Biochemist: The target is an SMI1/KNR4 family protein from Gammaproteobacteria: MTITWNHYLWDEDHHVDPASIRYLEDELDIIFPQDYLDAVVSNDGKTPSPSVLSINGRTTGIDVLFLIEGGEPEESSTIRSNLEYIEDDVPEKIIPIMGTGGASVIAFDYRLSNRNPKVVFVNADKEGEDAITEISANFTDFLSLLKSAQHSYI

The starting design is a 69-residue minibinder: GRSRRSREERRIMIRIFRAMQKQLNEKFKELAYQGELNYDDRKRAKKIMELLEALFRELMRRFKRRRRQ

Predicted structure:
């Protein structure tokens, strides 16, 4: 299944400066996996189609791929801002990468290593380990799980 | 860390803001499907979202200041 990345209607294309990726990796003490980088360099700030994730019989709409750039703490759709939003609720090394239609996020789990993270769901209504549900071994496998809303009803 | 009430208030604000972003995008997609949106309409939508973003950020900032008092 191929993911189509779409702008919010009011947004414009932008391009991620590779130096910004290295700076963020250094700041967070992580290494982003290549499959995520292949997507995010051209598509941060966009939303996926298809977009519906089903985990344990529950469905969630996946939304914006968080922006790499944006050093201002007030920018709401950046990795930095969303890390701040969840930092009191989850263990360290849980790095948000995509939003949902609510306060829950999709994240990379770097607790075991600074590279090759698993993809996890962070439930905004819970705290600590209880908030974290493993989704997939990597970003590519995560994207392969996304379905259309019509497909999810079958 | 932070107090439970302050965390709950921020989560609610984030949830509201994300819902508004999604609903506005879906509404604008409907208008585009019914007819091509022109450049001015897209600029207006961008301005609306910038104002909503600024309001959201100001409210989040005030929660931080109130907490410190």
């Amino acid at each position: 299944m191929t993911i189509t990345w779409n702008h919010y209607l009011w947004d414009e294309d932008h391009h991620v400066d590779p130096a910004s990726i290295r700076y963020l990796e250094d700041e967070l003490d992580i290494i982003f996996p290549q499959d995520y980088l292949d997507a995010v360099v051209s598509n941060d700030g966009k939303t996926p189609s298809p977009s519906v994730l089903s985990i344990n019989g529950r469905t969630t709409g996946i939304d914006v791929l968080f922006l790499i750039e944006g050093g201002e703490p007030e920018e709401s759709s950046t990795i930095r801002s969303n890390l701040e939003y969840i930092e009191d609720d989850v263990p360290e090394k849980i790095i948000p990468i995509m939003g949902t239609g609510g306060a829950s996020v999709i994240a990379f789990d770097y607790r075991l290593s600074n590279r090759n993270p698993k993809v996890v769901f962070v439930n905004a209504d819970k705290e600590g380990e209880d908030a974290i549900t493993e989704i997939s071994a990597n970003f590519t496998d995560f994207l392969s799980l996304l379905k259309s809303a019509q497909h999810s009803y079958i | 860390g932070r107090s439970r009430r302050s965390r709950e208030e921020r989560r609610i604000m984030i949830r509201i803001f994300r819902a508004m972003q999604k609903q506005l995008n879906e509404k604008f997609k409907e208008l585009a499907y019914q007819g091509e949106l022109n450049y001015d309409d897209r600029k207006r939508a961008k301005k609306i979202m910038e104002l909503l973003e600024a309001l959201f950020r100001e409210l989040m900032r005030r929660f931080k200041r109130r907490r410190r008092q």

Where do they meet?

Structural biologist: The binder's two helices lie across the target's loops around Leu9, Trp10, Ser76 and Ala103, and a helix bearing Tyr85 among several acidic residues. All structures and effects on binding here come from computation rather than experiment. Each mutant is compared with the best so far, the working design, and replaces it only by doing better.

Biochemist: What does R57Q do, in the second helix?

Structural biologist: It is predicted to boost binding and is kept. Arg57 hydrogen-bonded to the backbone of the target's Glu74, whereas Gln57 rests against Glu75. The binder's Arg11 also gains a salt bridge to target Glu127, so the benefit may be indirect.

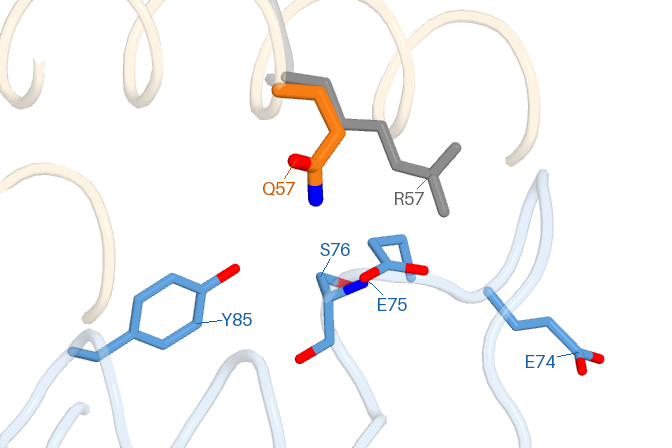
R57Q near target Glu74, Glu75 and Ser76, with the old side chain gray, the new one orange and target residues blue. The close-ups each come from a single predicted structure, whose polar contacts are dashed; only those that persist from model to model count as bonds in the text.

Biochemist: And F17S, in the first helix?

Structural biologist: Predicted affinity is lower. Phe17 lay against the target's Ser76, which serine hardly reaches, probably because it is too short. The binder's Arg10 and Arg11 each lose a salt bridge too.

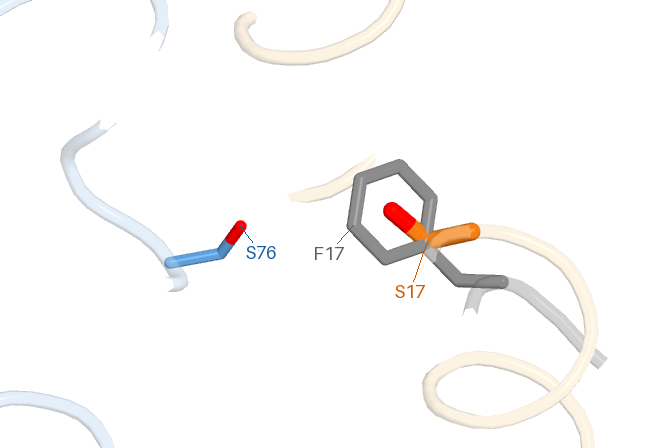
F17S beside target Ser76.

Biochemist: What about I14V with K64R?

Structural biologist: This mutant outperforms in silico and becomes the working design. Val14 preserves isoleucine's packing against the target's Tyr85 and Ala103, and Arg64 preserves lysine's salt bridge to Glu84. Such similar contacts leave the gain largely unexplained.

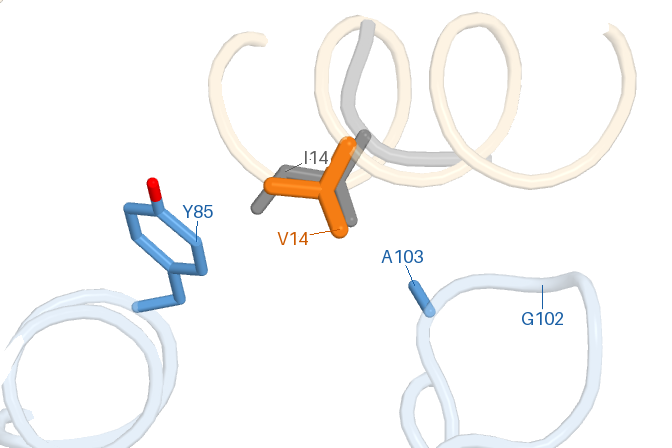
I14V beside target Tyr85 and Ala103.

Biochemist: R18Q, L37G and R42H together?

Structural biologist: They are predicted to diminish binding sharply. Arg18 hydrogen-bonded to the target's Asn82 and Ser76 backbone, while Gln18 only leans on Ala103. His42 loses arginine's bonds to the backbone of target Leu9 and Asp11, and Gly37 removes a marginal loop contact. Shorter side chains may fail to span these gaps.

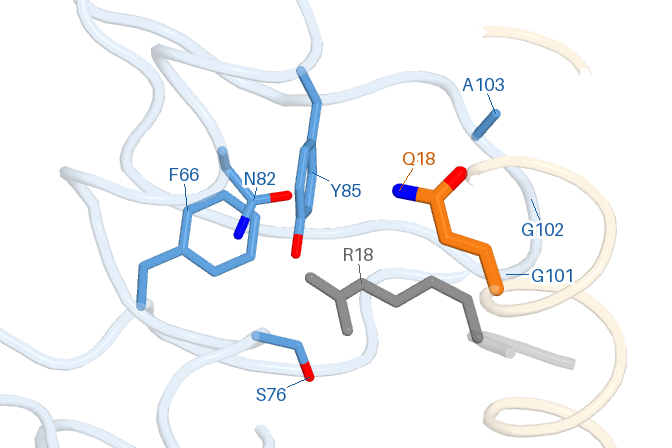
R18Q among target Ser76, Asn82, Gly102 and Ala103.

Biochemist: How do R10E and Q57D fare?

Structural biologist: Predicted affinity is much lower. Arg10 paired with the target's Asp88, lay on Tyr85 and hydrogen-bonded to the backbone there; Glu10 makes no lasting contact. Asp57 only grazes target Glu75. Both add negative charge near acidic residues, so repulsion is plausible.

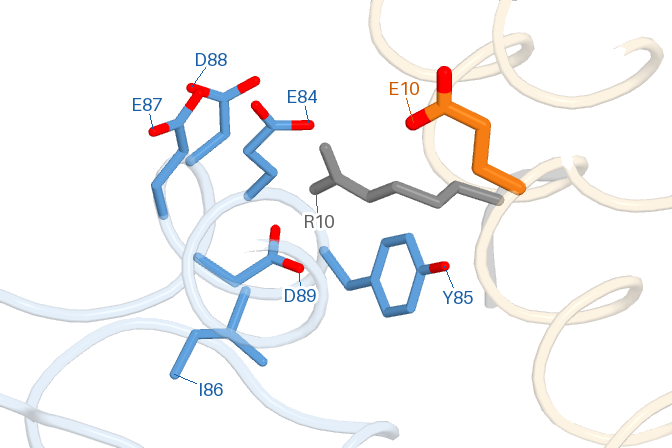
R10E near target Glu84, Tyr85 and Asp88.

Biochemist: What happens with F17N, F28K and M49L?

Structural biologist: The trio is predicted to boost binding, and all are carried forward. Asn17 replaces packing with a hydrogen bond to the target's Ser76, which Ser17 did not make. Lys28 trades packing on Leu9 and Trp10 for a bond to the Leu9 backbone and a salt bridge to Asp11. Leu49 covers both Leu9 and Trp10, where methionine met only Trp10. Polar and hydrophobic partners seem well matched, though no substitution can be credited alone.

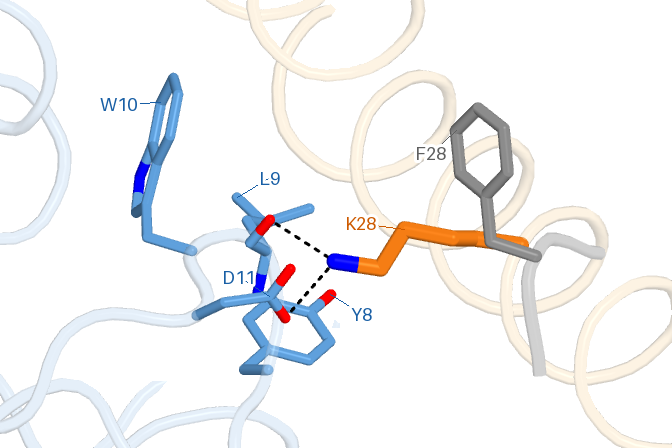
F28K beside target Leu9, Trp10 and Asp11.

Biochemist: And Q21L?

Structural biologist: Predicted affinity is essentially unchanged, so Gln21 stays. Leucine retains the packing against the target's Leu9 but cannot hydrogen-bond to Ser76, suggesting that this bond is dispensable.

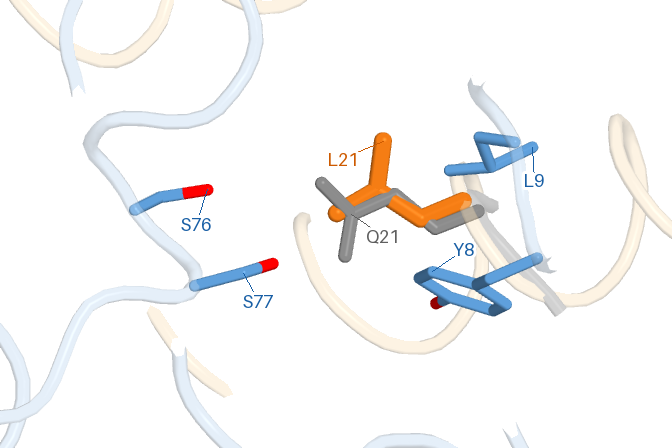
Q21L near target Leu9 and Ser76.

Biochemist: What of R11V, V14T and L49F?

Structural biologist: The mutant underperforms badly in silico, with no reliable bound structure. Valine cannot reproduce Arg11's salt bridges to the target's Asp89 and Glu127. Threonine brings a hydroxyl to the nonpolar contact with Tyr85 and Ala103, and phenylalanine may crowd Leu9 and Trp10. Any could be responsible.

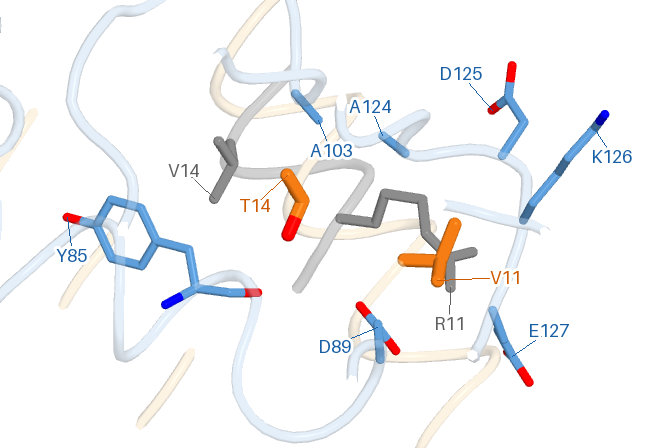
R11V and V14T, laid onto the earlier design's pose, near target Tyr85, Asp89, Ala103 and Glu127.

Biochemist: R10E with E53P?

Structural biologist: Predicted affinity is far lower, and the binder's placement is uncertain. Glu53 hydrogen-bonded to the target's Ser76 and neighboring backbone. Proline lacks those polar atoms and may distort the second helix, while Glu10 again reverses a charge that paired with target Asp88.

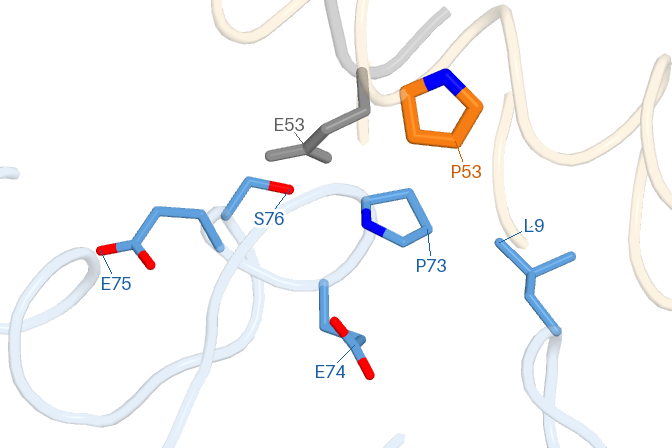
E53P beside target Pro73, Glu75 and Ser76.

Biochemist: And R15M with E53N?

Structural biologist: These are predicted to diminish binding greatly. Met15 forfeits arginine's salt bridge to the target's Asp125. Asn53 still touches Pro73, but bonds to Glu72 instead of Ser76. Either loss could matter.

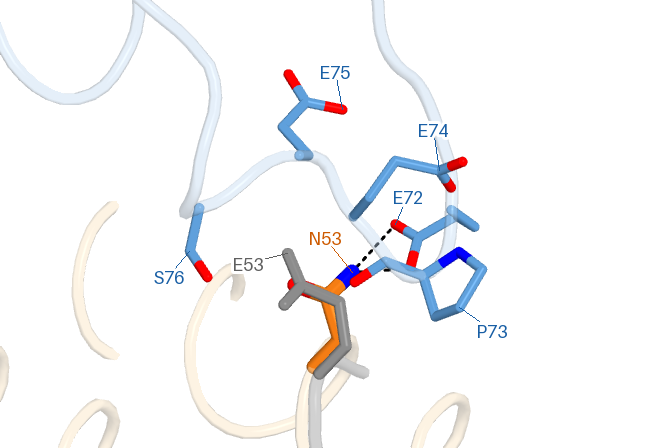
E53N near target Glu72, Pro73 and Ser76.

Biochemist: What do K22I and N25D do?

Structural biologist: They underperform severely in silico, and no dependable complex emerges. Isoleucine cannot maintain Lys22's salt bridge to the target's Asp63. Aspartate puts a charge where Asn25 nestled against Tyr8 and Leu9, which may be costly to bury.

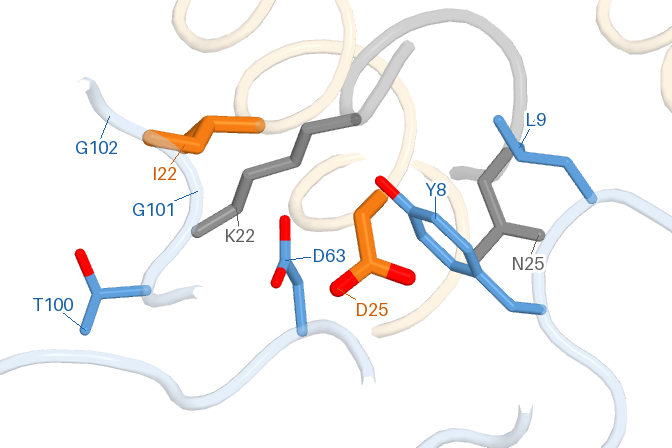
K22I and N25D near target Tyr8, Leu9 and Asp63.

Biochemist: How about Q21V?

Structural biologist: Predicted affinity is much lower, with no trustworthy binding mode. Losing the bond to the target's Ser76 is an unlikely explanation, since leucine was tolerated. Valine is shorter and branches next to the backbone, so it may miss target Leu9 or suit the helix poorly here.

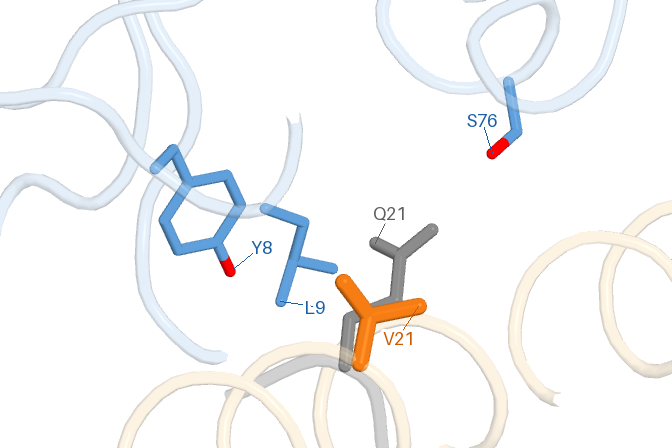
Q21V near target Leu9 and Ser76.

Biochemist: R10H, Y33M and F56T?

Structural biologist: The combination is predicted to diminish binding steeply, leaving the pose in doubt. Histidine, shorter and mostly neutral, is a poor replacement for Arg10 beside the target's Asp88. Threonine removes the Phe56 ring that lay against Ser76 and Tyr85. Tyr33 had no stable contact, so I suspect the other two.

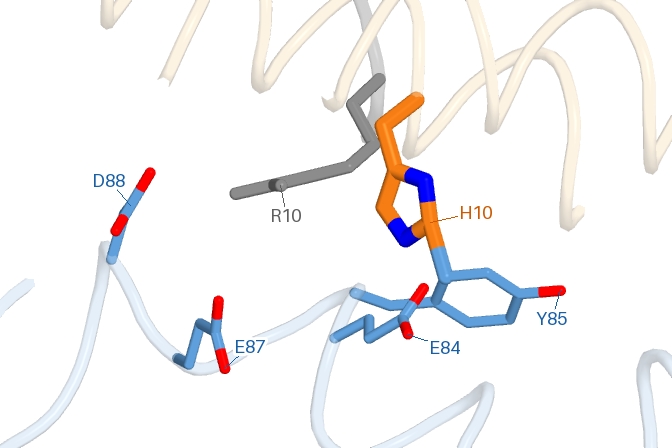
R10H beside target Glu84, Tyr85 and Asp88.

Biochemist: And R11M, K46M, Q57H and R64H?

Structural biologist: Predicted affinity is far lower, again without a credible pose. Arg11 paired with the target's Asp89 and Glu127, Lys46 with Glu12, and Arg64 with Glu84. Stripping those positive charges may matter more than changing Gln57, which simply rested on target Glu75.

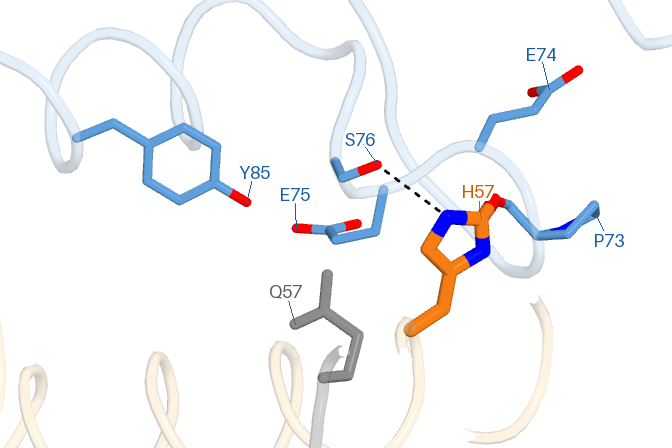
Q57H near target Glu74, Glu75 and Ser76.

Biochemist: What about S3R, I16T, N25H and E30R?

Structural biologist: This mutant outperforms in silico and becomes the working design. His25 packs against the target's Tyr8, as asparagine did, and adds a hydrogen bond to its backbone. The other positions make no persistent contact before or after, although the added positive charge may suit this acidic target. Their contributions cannot be separated.

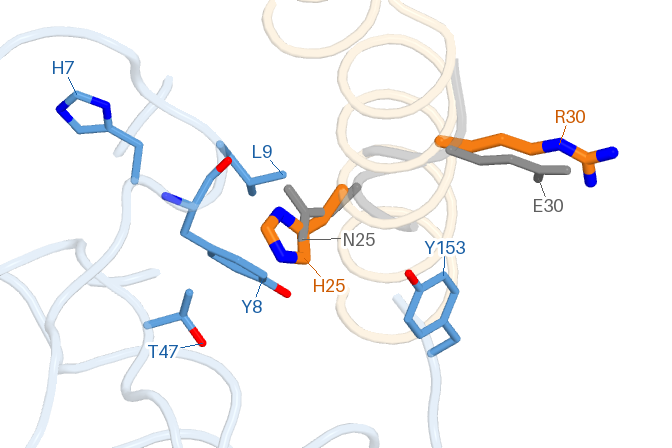
N25H and E30R, with target Tyr8, Leu9 and Tyr153.

Biochemist: And E53K?

Structural biologist: It is predicted to diminish binding greatly. Lys53 gains a salt bridge to the target's Glu72 but loses glutamate's hydrogen bonds to Ser76 and packing on Pro73. Proline and asparagine here also appeared in much poorer mutants, but this substitution stands alone. Holding the Ser76 loop apparently matters more than complementing the target's charge.

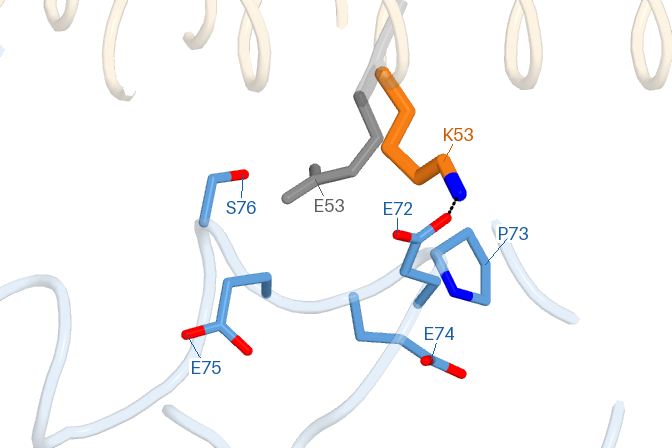
E53K near target Glu72, Pro73 and Ser76.

Biochemist: Which design comes out best overall?

Structural biologist: The one combining S3R, I14V, I16T, F17N, N25H, F28K, E30R, M49L, R57Q and K64R. Its modelled interface is confident, and its predicted affinity is far higher than the starting design's.

Its sequence is: GRRRRSREERRIMVRTNRAMQKQLHEKKKRLAYQGELNYDDRKRAKKILELLEALFQELMRRFRRRRRQ

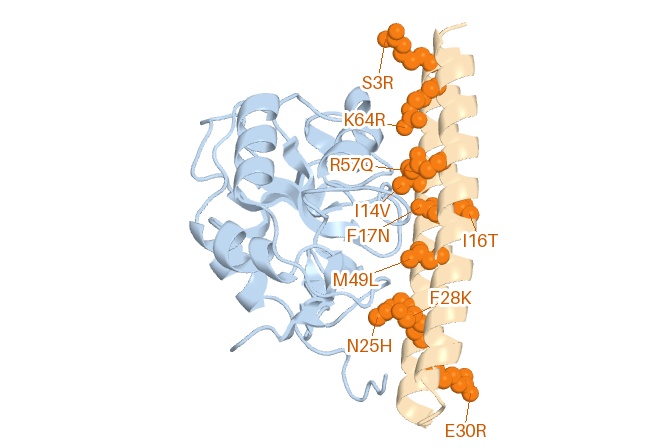
The final complex, with the target pale blue, the binder pale orange and side chains that differ from the start as orange spheres.

Biochemist: So what does this target want from a binder?

Structural biologist: The predictions favor long, positive side chains facing its acidic residues: binder Arg7 and Arg10 toward Asp88 and Asp89, Lys22 toward Asp63, Lys28 toward Asp11, and Arg64 toward Glu84. They favor nonpolar packing, with Val14, Phe56 and Met60 against the target's Tyr85, and Leu24 and Leu49 against Leu9. Hydrogen bonds complete the interface: binder Glu53 and Asn17 to Ser76, Arg11 to Ala124, Arg18 to Asn82, and His25 to Tyr8.

The clearest things to avoid, each isolated in a mutant, are lysine at binder position 53, valine at 21, where glutamine or leucine serves, and serine at 17. Combined substitutions also argue against removing interface arginines or adding acids at 10, 25 or 57. Positive charge is generally favored, but position 53 does best in the predictions with its glutamate.